# Mutating an antibody Fv against a DUF3846 domain-containing protein from Micromonospora

Target sequence: MSGYVVVDVDGTLTHHPATPTSDLIREAVGNWWAMVHLPSGLMGWVDDDGHIKALDYNVVGSVLLMALGAGHMPYAGPVVITGWHPAVEIVELDADREHVVKAVHARVCAALACSAGGDEFADAVRETAALVRSAPRPTITVAVPGGEPS

Starting Fv, numbered sequentially along each chain: VH: QVQLVQSGAEVKKPGASVKVSCRASGYFFNDLDASWVRQAPGQGLEWMGWIFDSLERTDYSQKLQGRVTMTTDTSTNTVYMELRTLQSDDTAVYYCARVLVLFRKNKIYYRIEVWGQGTTVTVSS VL: DVVMTQSPLSLPVTLGQPASISCRSSQSLDDSDGEALLNWFQQGPGQSPRRLIYKVSNRASGVPDRFSGSGSGTDFTLKISRVEAEDVGVYYCMQTSKSPSTFGGGTKVEIK

A model of the two together, with the target as the first chain:
């Protein structure tokens, strides 16, 4: 099975069996997508301005991205994961990569469902999730003509 | 909070090469994606090129093509810019800028998020 | 290459008064949905540039609301509603909509 996956801010993973097109990914993340580099033929995508738009940090999505090899930071809003090839750019997740993403997501969710136990991976997941939950949130001011102060 | 720290000032003779480093501290999307910009004394900003290490791609300004090389070192999260065959008009402050790589409508773009402090390179005979 | 032309080149302003800087591109920066990557930076005396505005009108984090950006196509504007002493320096527009990326020539804002 091929396609792409979306992890919503509540942590739910949805697999989309369709070829990832700009229109389909735009529905999930918005008009401008920040690239989140992942190794092994994967790529992550998030809204380029999630915290300006007051999007919530995606705890499960952030831990998933970091477990797959992304930079260690809190990611906001829905997280999209596709395949990636340097010559073709966005491609579908092949069956092996889809399986890996789903398996890691399942392990992340399982670790977060328990306060302790499991293995070193589960401990790392809980520690990372705590860091994401505690990350500072920028102050958001409702815009007036002339824009947002800091 | 991301900070970019560049290597120190350099004085070079015409014909030499210079290699400027740029290292990030703090969290940033894809630490090794950067653009380089230079500014000659009393002049405006001149785009030199970018390296999107995350995409294994580079693009250099036509003026500098053949003399400039941008590279990365994953182990130290450092981006480098090397300019060869220096001439007196290469005297400038060289800035690294870390970028957010963007995608929209099947095209790749970028946005400068933060600038380094600059590295003064003086080329004198 | 897209040529970015700024005006004026020098802008003496009185504290507390508005200021307006124009940036014009040699070709449209808009995509088919009207989105453009037109950016504004401020460079204070002796300093590296800092980000002010991105995507035409979005203020960067920490930028006061007296700064605003507008425009589309080939014609873009940065406005300072009430100039303060810290606003002195050179302002640059930059487009990253088209390859290669290009800067405007700069506008020097100074208090008269």
């Amino acid at each position: 099975m091929s396609g792409y996956v979306v992890v919503d801010v509540d942590g739910t993973l949805t697999h989309h069996p369709a070829t990832p097109t700009s229109d389909l990914i735009r529905e999930a993340v918005g008009n401008w997508w920040a690239m989140v580099h992942l190794p092994s033929g994967l790529m992550g995508w998030v809204d380029d301005d999630g915290h300006i738009k007051a999007l919530d940090y995606n705890v499960v999505g952030s831990v998933l991205l970091m477990a797959l090899g992304a930079g260690h930071m809190p990611y906001a809003g829905p997280v999209v994961i596709t395949g990636w090839h340097p010559a073709v750019e966005i491609v579908e997740l092949d069956a092996d990569r889809e399986h890996v993403v789903k398996a890691v997501h399942a392990r992340v969710c399982a670790a977060l469902a328990c306060s302790a136990g499991g293995d070193e991976f589960a401990d790392a997941v809980r520690e990372t999730a705590a860091l994401v939950r505690s990350a500072p949130r920028p102050t958001i001011t409702v815009a007036v003509p002339g824009g947002e102060p800091s | 909070q991301v900070q970019l720290v560049q290597s120190g000032a350099e004085v070079k003779k015409p014909g030499a090469s210079v290699k400027v480093s740029c290292r990030a501290s703090g969290y940033f999307f894809n630490d090794l994606d950067a653009s380089w910009v230079r500014q000659a004394p009393g002049q405006g900003l001149e785009w030199m090129g970018w390296i999107f290490d995350s995409l294994e791609r580079t693009d250099y300004s036509q003026k500098l093509q053949g003399r400039v090389t941008m590279t990365t070192d994953t182990s130290t999260n450092t981006v480098y810019m090397e300019l060869r065959t220096l001439q007196s008009d290469d005297t400038a402050v060289y800035y690294c800028a870390r970028v957010l790589v963007l995608f929209r409508k099947n095209k790749i773009y970028y946005r400068i998020e933060v600038w380094g402090q600059g590295t003064t390179v003086t080329v004198s005979s | 290459d897209v040529v970015m032309t700024q005006s004026p080149l020098s802008l003496p302003v009185t504290l507390g008064q508005p200021a307006s800087i124009s940036c014009r591109s040699s070709q449209s920066l808009d995509d088919s949905d009207g989105e453009a990557l037109l950016n504004w930076f401020q460079q204070g005396p002796g300093q590296s540039p800092r980000r002010l505005i991105y995507k035409v009108s979005n203020r960067a984090s920490g930028v006061p609301d007296r700064f605003s950006g507008s425009g589309s196509g080939t014609d873009f504007t940065l406005k300072i509603s009430r100039v303060e002493a810290e606003d002195v320096g050179v302002y640059y527009c930059m487009q990253t909509s088209k390859s290669p990326s290009t800067f405007g020539g700069g506008t020097k804002v100074e208090i008269k």

All structures and outcomes here are computational predictions, not laboratory measurements.

## The heavy-chain loops

Trial 1 changed heavy-chain Leu55 to Ile, heavy-chain Arg111 to Phe and light-chain Ser61 to Asn. Leu55 had rested against target Met35 and Trp84, Arg111 had formed salt bridges with target Asp48 and Asp49, and Ser61 had no stable contact. Modeling suggested that the binder lost much of its affinity. No reliable pose emerged, possibly because Phe could not pair with the acidic residues.

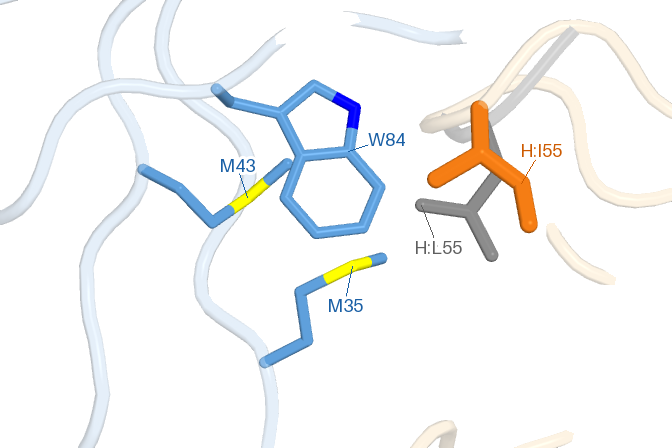
Heavy-chain Leu55 to Ile, overlaid on the earlier pose near target Met35, Met43 and Trp84, with the old side chain gray, the new one orange and target residues blue. The close-ups each come from a single predicted structure, whose polar contacts are dashed; a bond that most other predictions lack is treated as absent in the text.

Trial 2 changed heavy-chain Phe28 to Tyr, Leu100 to Phe and Leu102 to Val. Phe28 had grazed target Met73, both leucines had touched target Ala34, and Leu102 had also met target Trp32 and Asp48. The computed outcome was strongly negative for binding. The Fv could not be placed with confidence; reshaping both leucines may have spoiled the fit around Ala34.

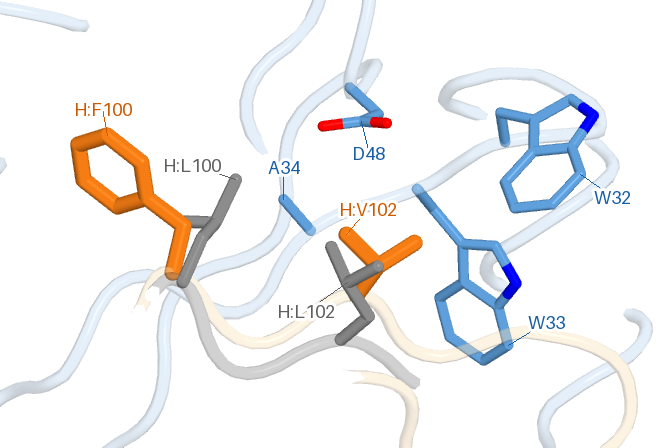
Heavy-chain Leu102 to Val and Leu100 to Phe beside target Trp32, Ala34 and Asp48.

Trial 3 changed heavy-chain Ser54 to Met, heavy-chain Leu100 to Pro and light-chain Leu37 to Val. These had contacted target His37, Ala34 and Trp32, respectively. The mutations were expected to lower affinity sharply. The pose was uncertain, and either a bulky Met or a backbone-restricting Pro could have contributed.

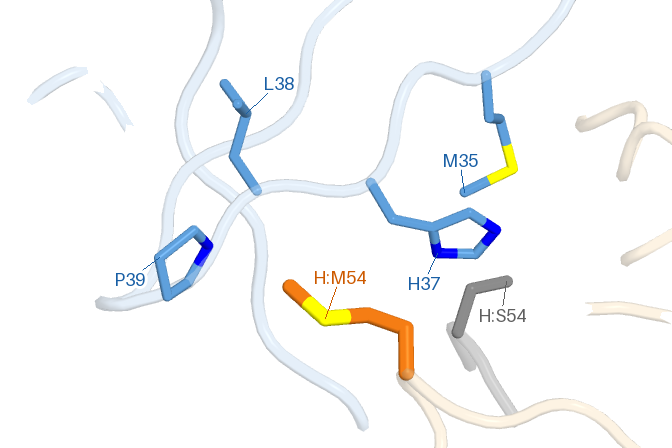
Heavy-chain Ser54 to Met near target Met35, His37 and Pro39.

Trial 4 changed heavy-chain Leu100 to Tyr, Phe103 to Ile and Arg111 to Phe. Leu100 and Arg111 had their original contacts, while Phe103 had lain against target Trp33, Trp45 and Ile90, with a backbone hydrogen bond to Trp33. Predicted binding was far looser than for the best design so far. No dependable pose was found, and the lost Arg111 salt bridges were again a plausible cause.

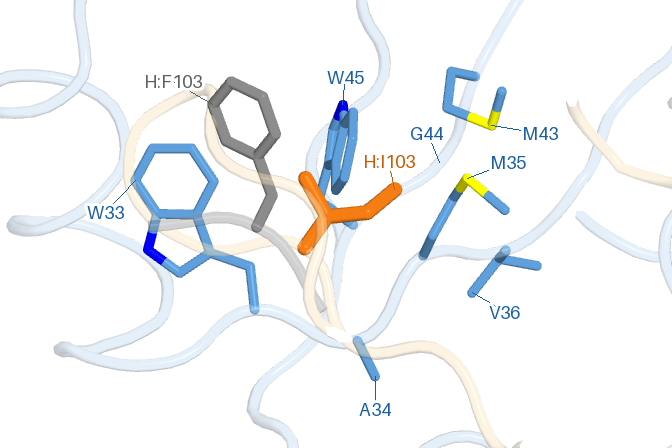
Heavy-chain Phe103 to Ile, overlaid on the earlier pose near target Trp33, Met35 and Trp45.

Trial 5 changed heavy-chain Ser54 to Ala, Leu100 to Arg and Lys105 to Gly. Ser54 had touched target His37 and hydrogen-bonded to it through the backbone, Leu100 had met target Ala34, and Lys105 had brushed target Ser22. The variant was predicted to be a better binder and became the best design so far. Arg100 formed a salt bridge with target Asp48, Ala54 made a backbone hydrogen bond to target Trp84, and Gly105 still brushed Ser22. Added positive charge probably suited the acidic patch, although no mutation was isolated.

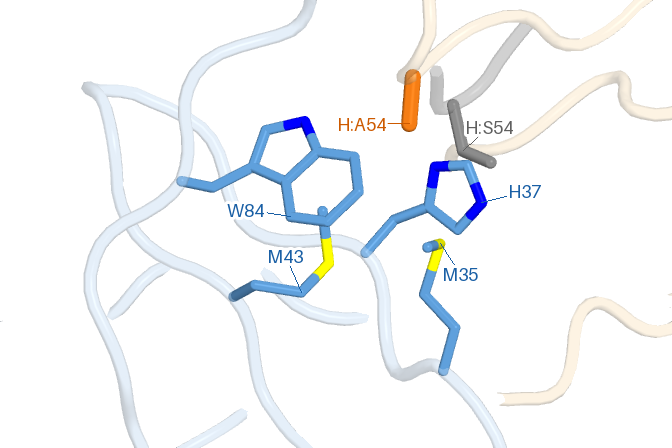
Heavy-chain Ser54 to Ala near target Met35, His37 and Trp84.

## Around the target's tryptophans and the light chain

Trial 6 changed heavy-chain Leu102 to Ala and light-chain Arg59 to Lys. Leu102 had spanned target Trp32, Ala34 and Asp48, and Arg59 had grazed target Thr141. The pair was predicted to weaken binding greatly. The pose shifted, and although Lys59 hydrogen-bonded to Thr141, Ala102 reached only Asp48. Ala was probably too short to cover the nonpolar surface of Trp32 and Ala34.

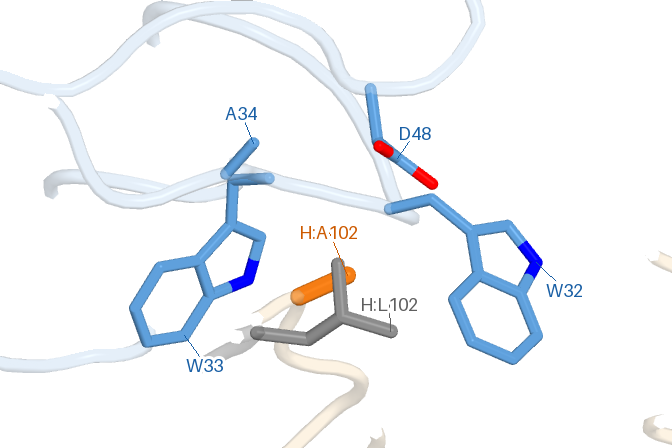
Heavy-chain Leu102 to Ala beside target Trp32, Ala34 and Asp48.

Trial 7 changed heavy-chain Phe103 to Ile, light-chain Asp33 to Ile and light-chain Ser57 to Trp. Phe103 had contacted target Trp33, Trp45 and Ile90, Asp33 had paired with target Arg26, and Ser57 had no regular partner. Modeling suggested that the binder lost affinity. In a shifted pose, Trp57 reached target Ile52, but Ile103 missed Ile90 and Ile33 only skimmed target Asn31. The shorter reach at 103 or the missing salt bridge could have been responsible.

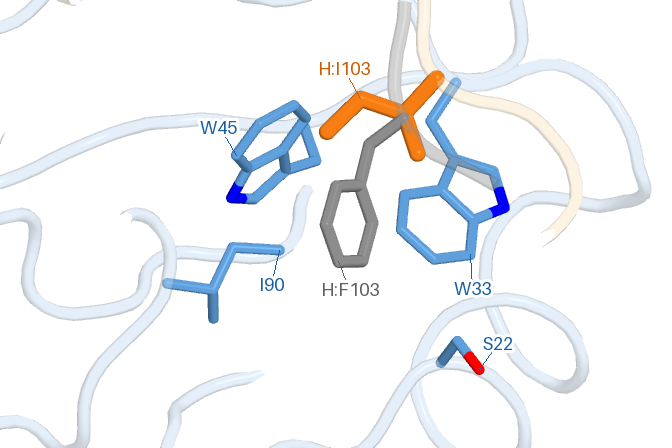
Heavy-chain Phe103 to Ile near target Trp33, Trp45 and Ile90.

Trial 8 changed heavy-chain Tyr27 to Phe, light-chain Leu37 to Trp and light-chain Arg59 to Leu. Tyr27 had no stable contact in this design, Leu37 had rested on target Trp32, and Arg59 had grazed target Thr141. The computed effect on binding was strongly negative. No pose was trustworthy, and a large indole at 37 may have crowded Trp32.

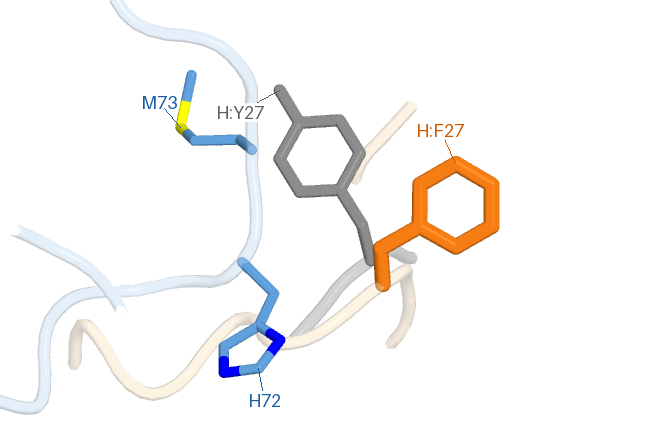
Heavy-chain Tyr27 to Phe, overlaid on the earlier pose near target His72 and Met73.

Trial 9 changed heavy-chain Leu102 to Phe, heavy-chain Arg111 to Trp and light-chain Asn58 to Ser. Leu102 had covered target Trp32, Ala34 and Asp48, Arg111 had paired with that Asp48, and Asn58 had touched target Ile52. Affinity was expected to fall steeply. The complex was unresolved, perhaps because two aromatic rings crowded the site while a charge pair was lost.

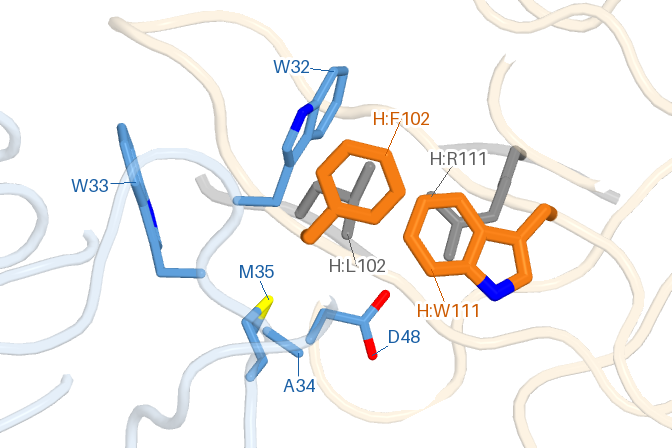
Heavy-chain Leu102 to Phe and Arg111 to Trp near target Trp32, Ala34 and Asp48.

## The surface near target Trp84 and Glu89

Trial 10 changed heavy-chain Phe28 to Tyr, heavy-chain Leu55 to Trp and light-chain Ser57 to Tyr. Phe28 had contacted target His72, including through a backbone hydrogen bond, Leu55 had touched target Trp84 and Glu89, and Ser57 had no steady partner. Predicted binding was about indistinguishable from the best design so far, which was kept. The pose shifted: Trp55 added target Met35 and a hydrogen bond to Glu89, Tyr57 met target Ala143, and Tyr28 lost the backbone bond. Gains and losses may have cancelled.

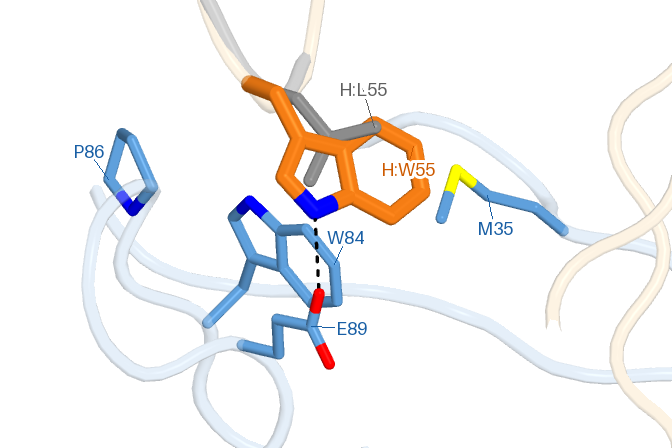
Heavy-chain Leu55 to Trp near target Met35, Trp84 and Glu89.

Trial 11 changed heavy-chain Phe28 to Gly, Ala54 to Ser and Glu56 to Gly. Phe28 and Ala54 had made backbone hydrogen bonds to target His72 and Trp84, respectively, and Glu56 had leaned on target Pro86. The variant was predicted to be a much poorer binder. All those contacts disappeared, with Ser54 touching target His37 and Gly28 just reaching target Gly71. The glycines probably removed packing surface and loosened the loops.

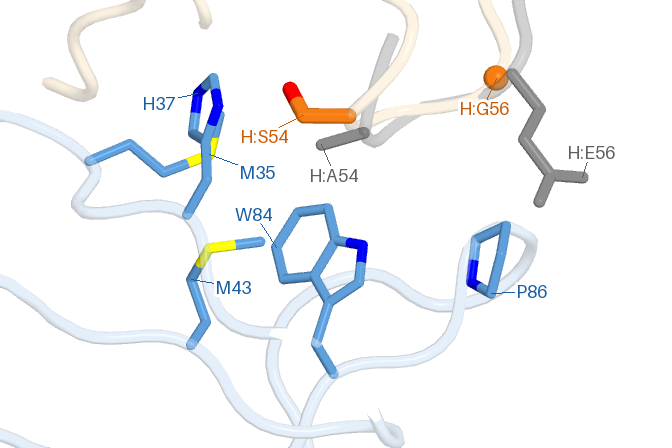
Heavy-chain Ala54 to Ser and Glu56 to Gly near target His37, Trp84 and Pro86.

Trial 12 changed heavy-chain Tyr27 to Leu and Ile108 to Val. Tyr27 had no stable contact, and Ile108 had rested against target Glu89. The pair was predicted to leave binding essentially unchanged and was not carried forward. Leu27 also lacked a partner and Val108 only skimmed Glu89, suggesting that both positions were peripheral.

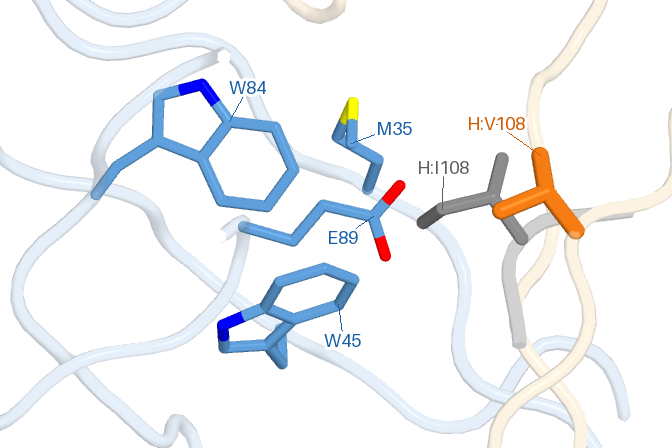
Heavy-chain Ile108 to Val near target Trp45, Trp84 and Glu89.

Trial 13 changed heavy-chain Asp53 to Lys and Phe103 to Met. Asp53 had no steady contact, whereas Phe103 had lain against target Trp33, Trp45 and Ile90. Modeling suggested that the binder gained affinity, and it became the best design so far. Met103 kept those partners and the backbone bond to Trp33, while Lys53 found no lasting partner. The contacts did not explain the gain, though a flexible Met or added positive charge may have helped.

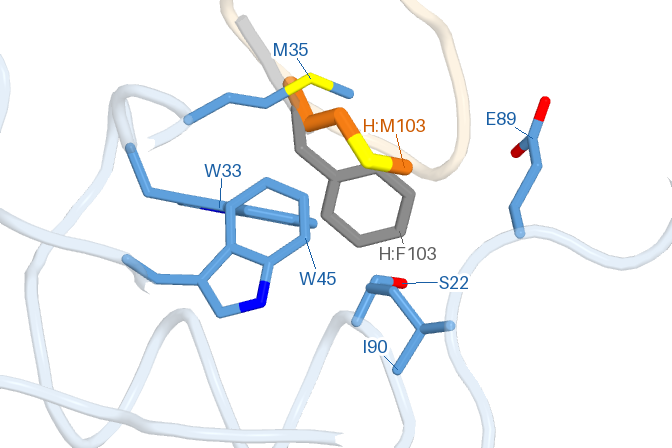
Heavy-chain Phe103 to Met near target Trp33, Trp45 and Ile90.

Trial 14 changed heavy-chain Tyr27 to Leu, Leu55 to Lys and Arg111 to Met. These had contacted target His72, Trp84 and Asp48, respectively. The computed outcome was strongly negative for binding. Lys55 gained a salt bridge with target Glu89 and a hydrogen bond to the target Pro86 backbone, but Leu27 lost His72 and Met111 only grazed Asp48. As in earlier Arg111 variants, losing that salt bridge was the likeliest cause.

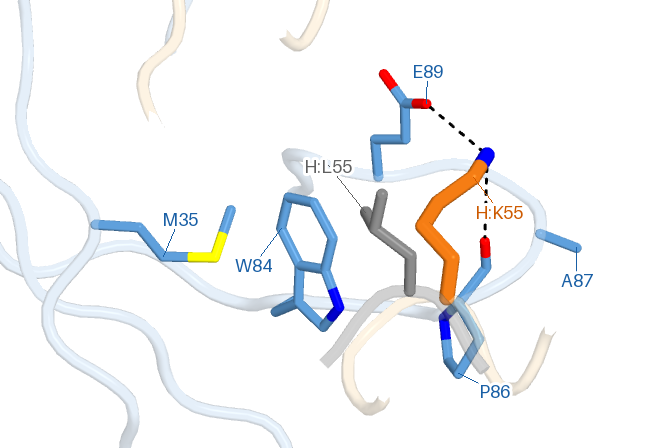
Heavy-chain Leu55 to Lys near target Trp84, Pro86 and Glu89.

Trial 15 changed heavy-chain Ala54 to Ser and Met103 to Phe, restoring both starting residues. Ala54 had contacted target His37 and Trp84, and Met103 target Trp33, Trp45 and Ile90. The pair was expected to lower affinity and was not kept. Every one of those contacts survived, and Phe103 added target Trp84 and Glu89, so the contacts did not account for the loss.

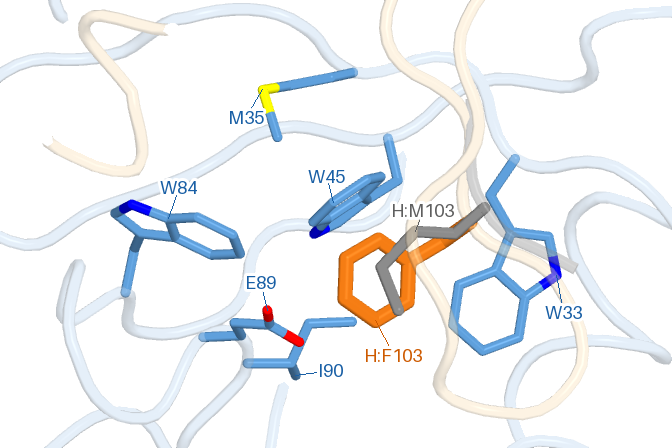
Heavy-chain Met103 to Phe near target Trp33, Trp45, Trp84 and Ile90.

## The final interface

The best design came from trial 13 and carried heavy-chain Asp53 to Lys, Ser54 to Ala, Leu100 to Arg, Phe103 to Met and Lys105 to Gly. It was predicted to bind far better than the start, with a confidently modeled interface.

Final Fv: VH: QVQLVQSGAEVKKPGASVKVSCRASGYFFNDLDASWVRQAPGQGLEWMGWIFKALERTDYSQKLQGRVTMTTDTSTNTVYMELRTLQSDDTAVYYCARVRVLMRGNKIYYRIEVWGQGTTVTVSS VL: DVVMTQSPLSLPVTLGQPASISCRSSQSLDDSDGEALLNWFQQGPGQSPRRLIYKVSNRASGVPDRFSGSGSGTDFTLKISRVEAEDVGVYYCMQTSKSPSTFGGGTKVEIK

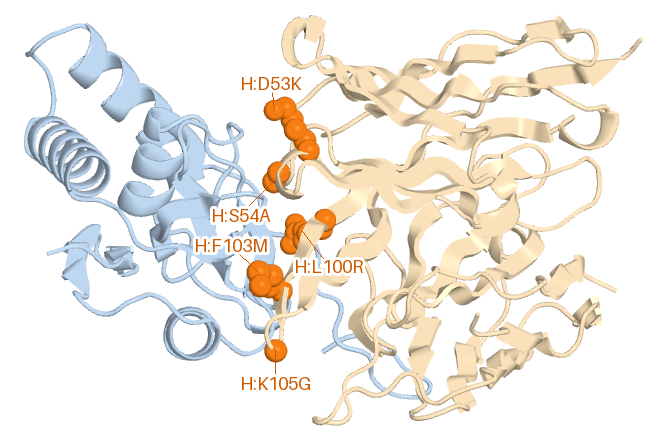
The final complex, with the target pale blue, the binder pale orange and side chains differing from the start as orange spheres.

The predictions favored a heavy-chain CDR3 that paired its backbone, at positions 101 and 103, with the target strand at Met35 and Trp33. They favored leucine at heavy-chain 102, against target Trp32 and Ala34, and positive charge facing target Asp48 and Asp49, supplied by heavy-chain Arg100 and Arg111 and light-chain Lys55. The favored design also had a long, flexible nonpolar residue at heavy-chain 103 reaching target Trp45 and Ile90, and a small one at heavy-chain 54 beside target His37. Heavy-chain Phe29 covered a hydrophobic patch including target Val46 and Tyr75 but was never varied.

Because mutations always came in groups, individual preferences remained inferences. The predictions argued against uncharged residues at heavy-chain 111, resizing heavy-chain Leu102 or light-chain Leu37, and glycines at heavy-chain 28 and 56. New contacts at the rim did not make up for disturbing the core around target Trp32 and Asp48.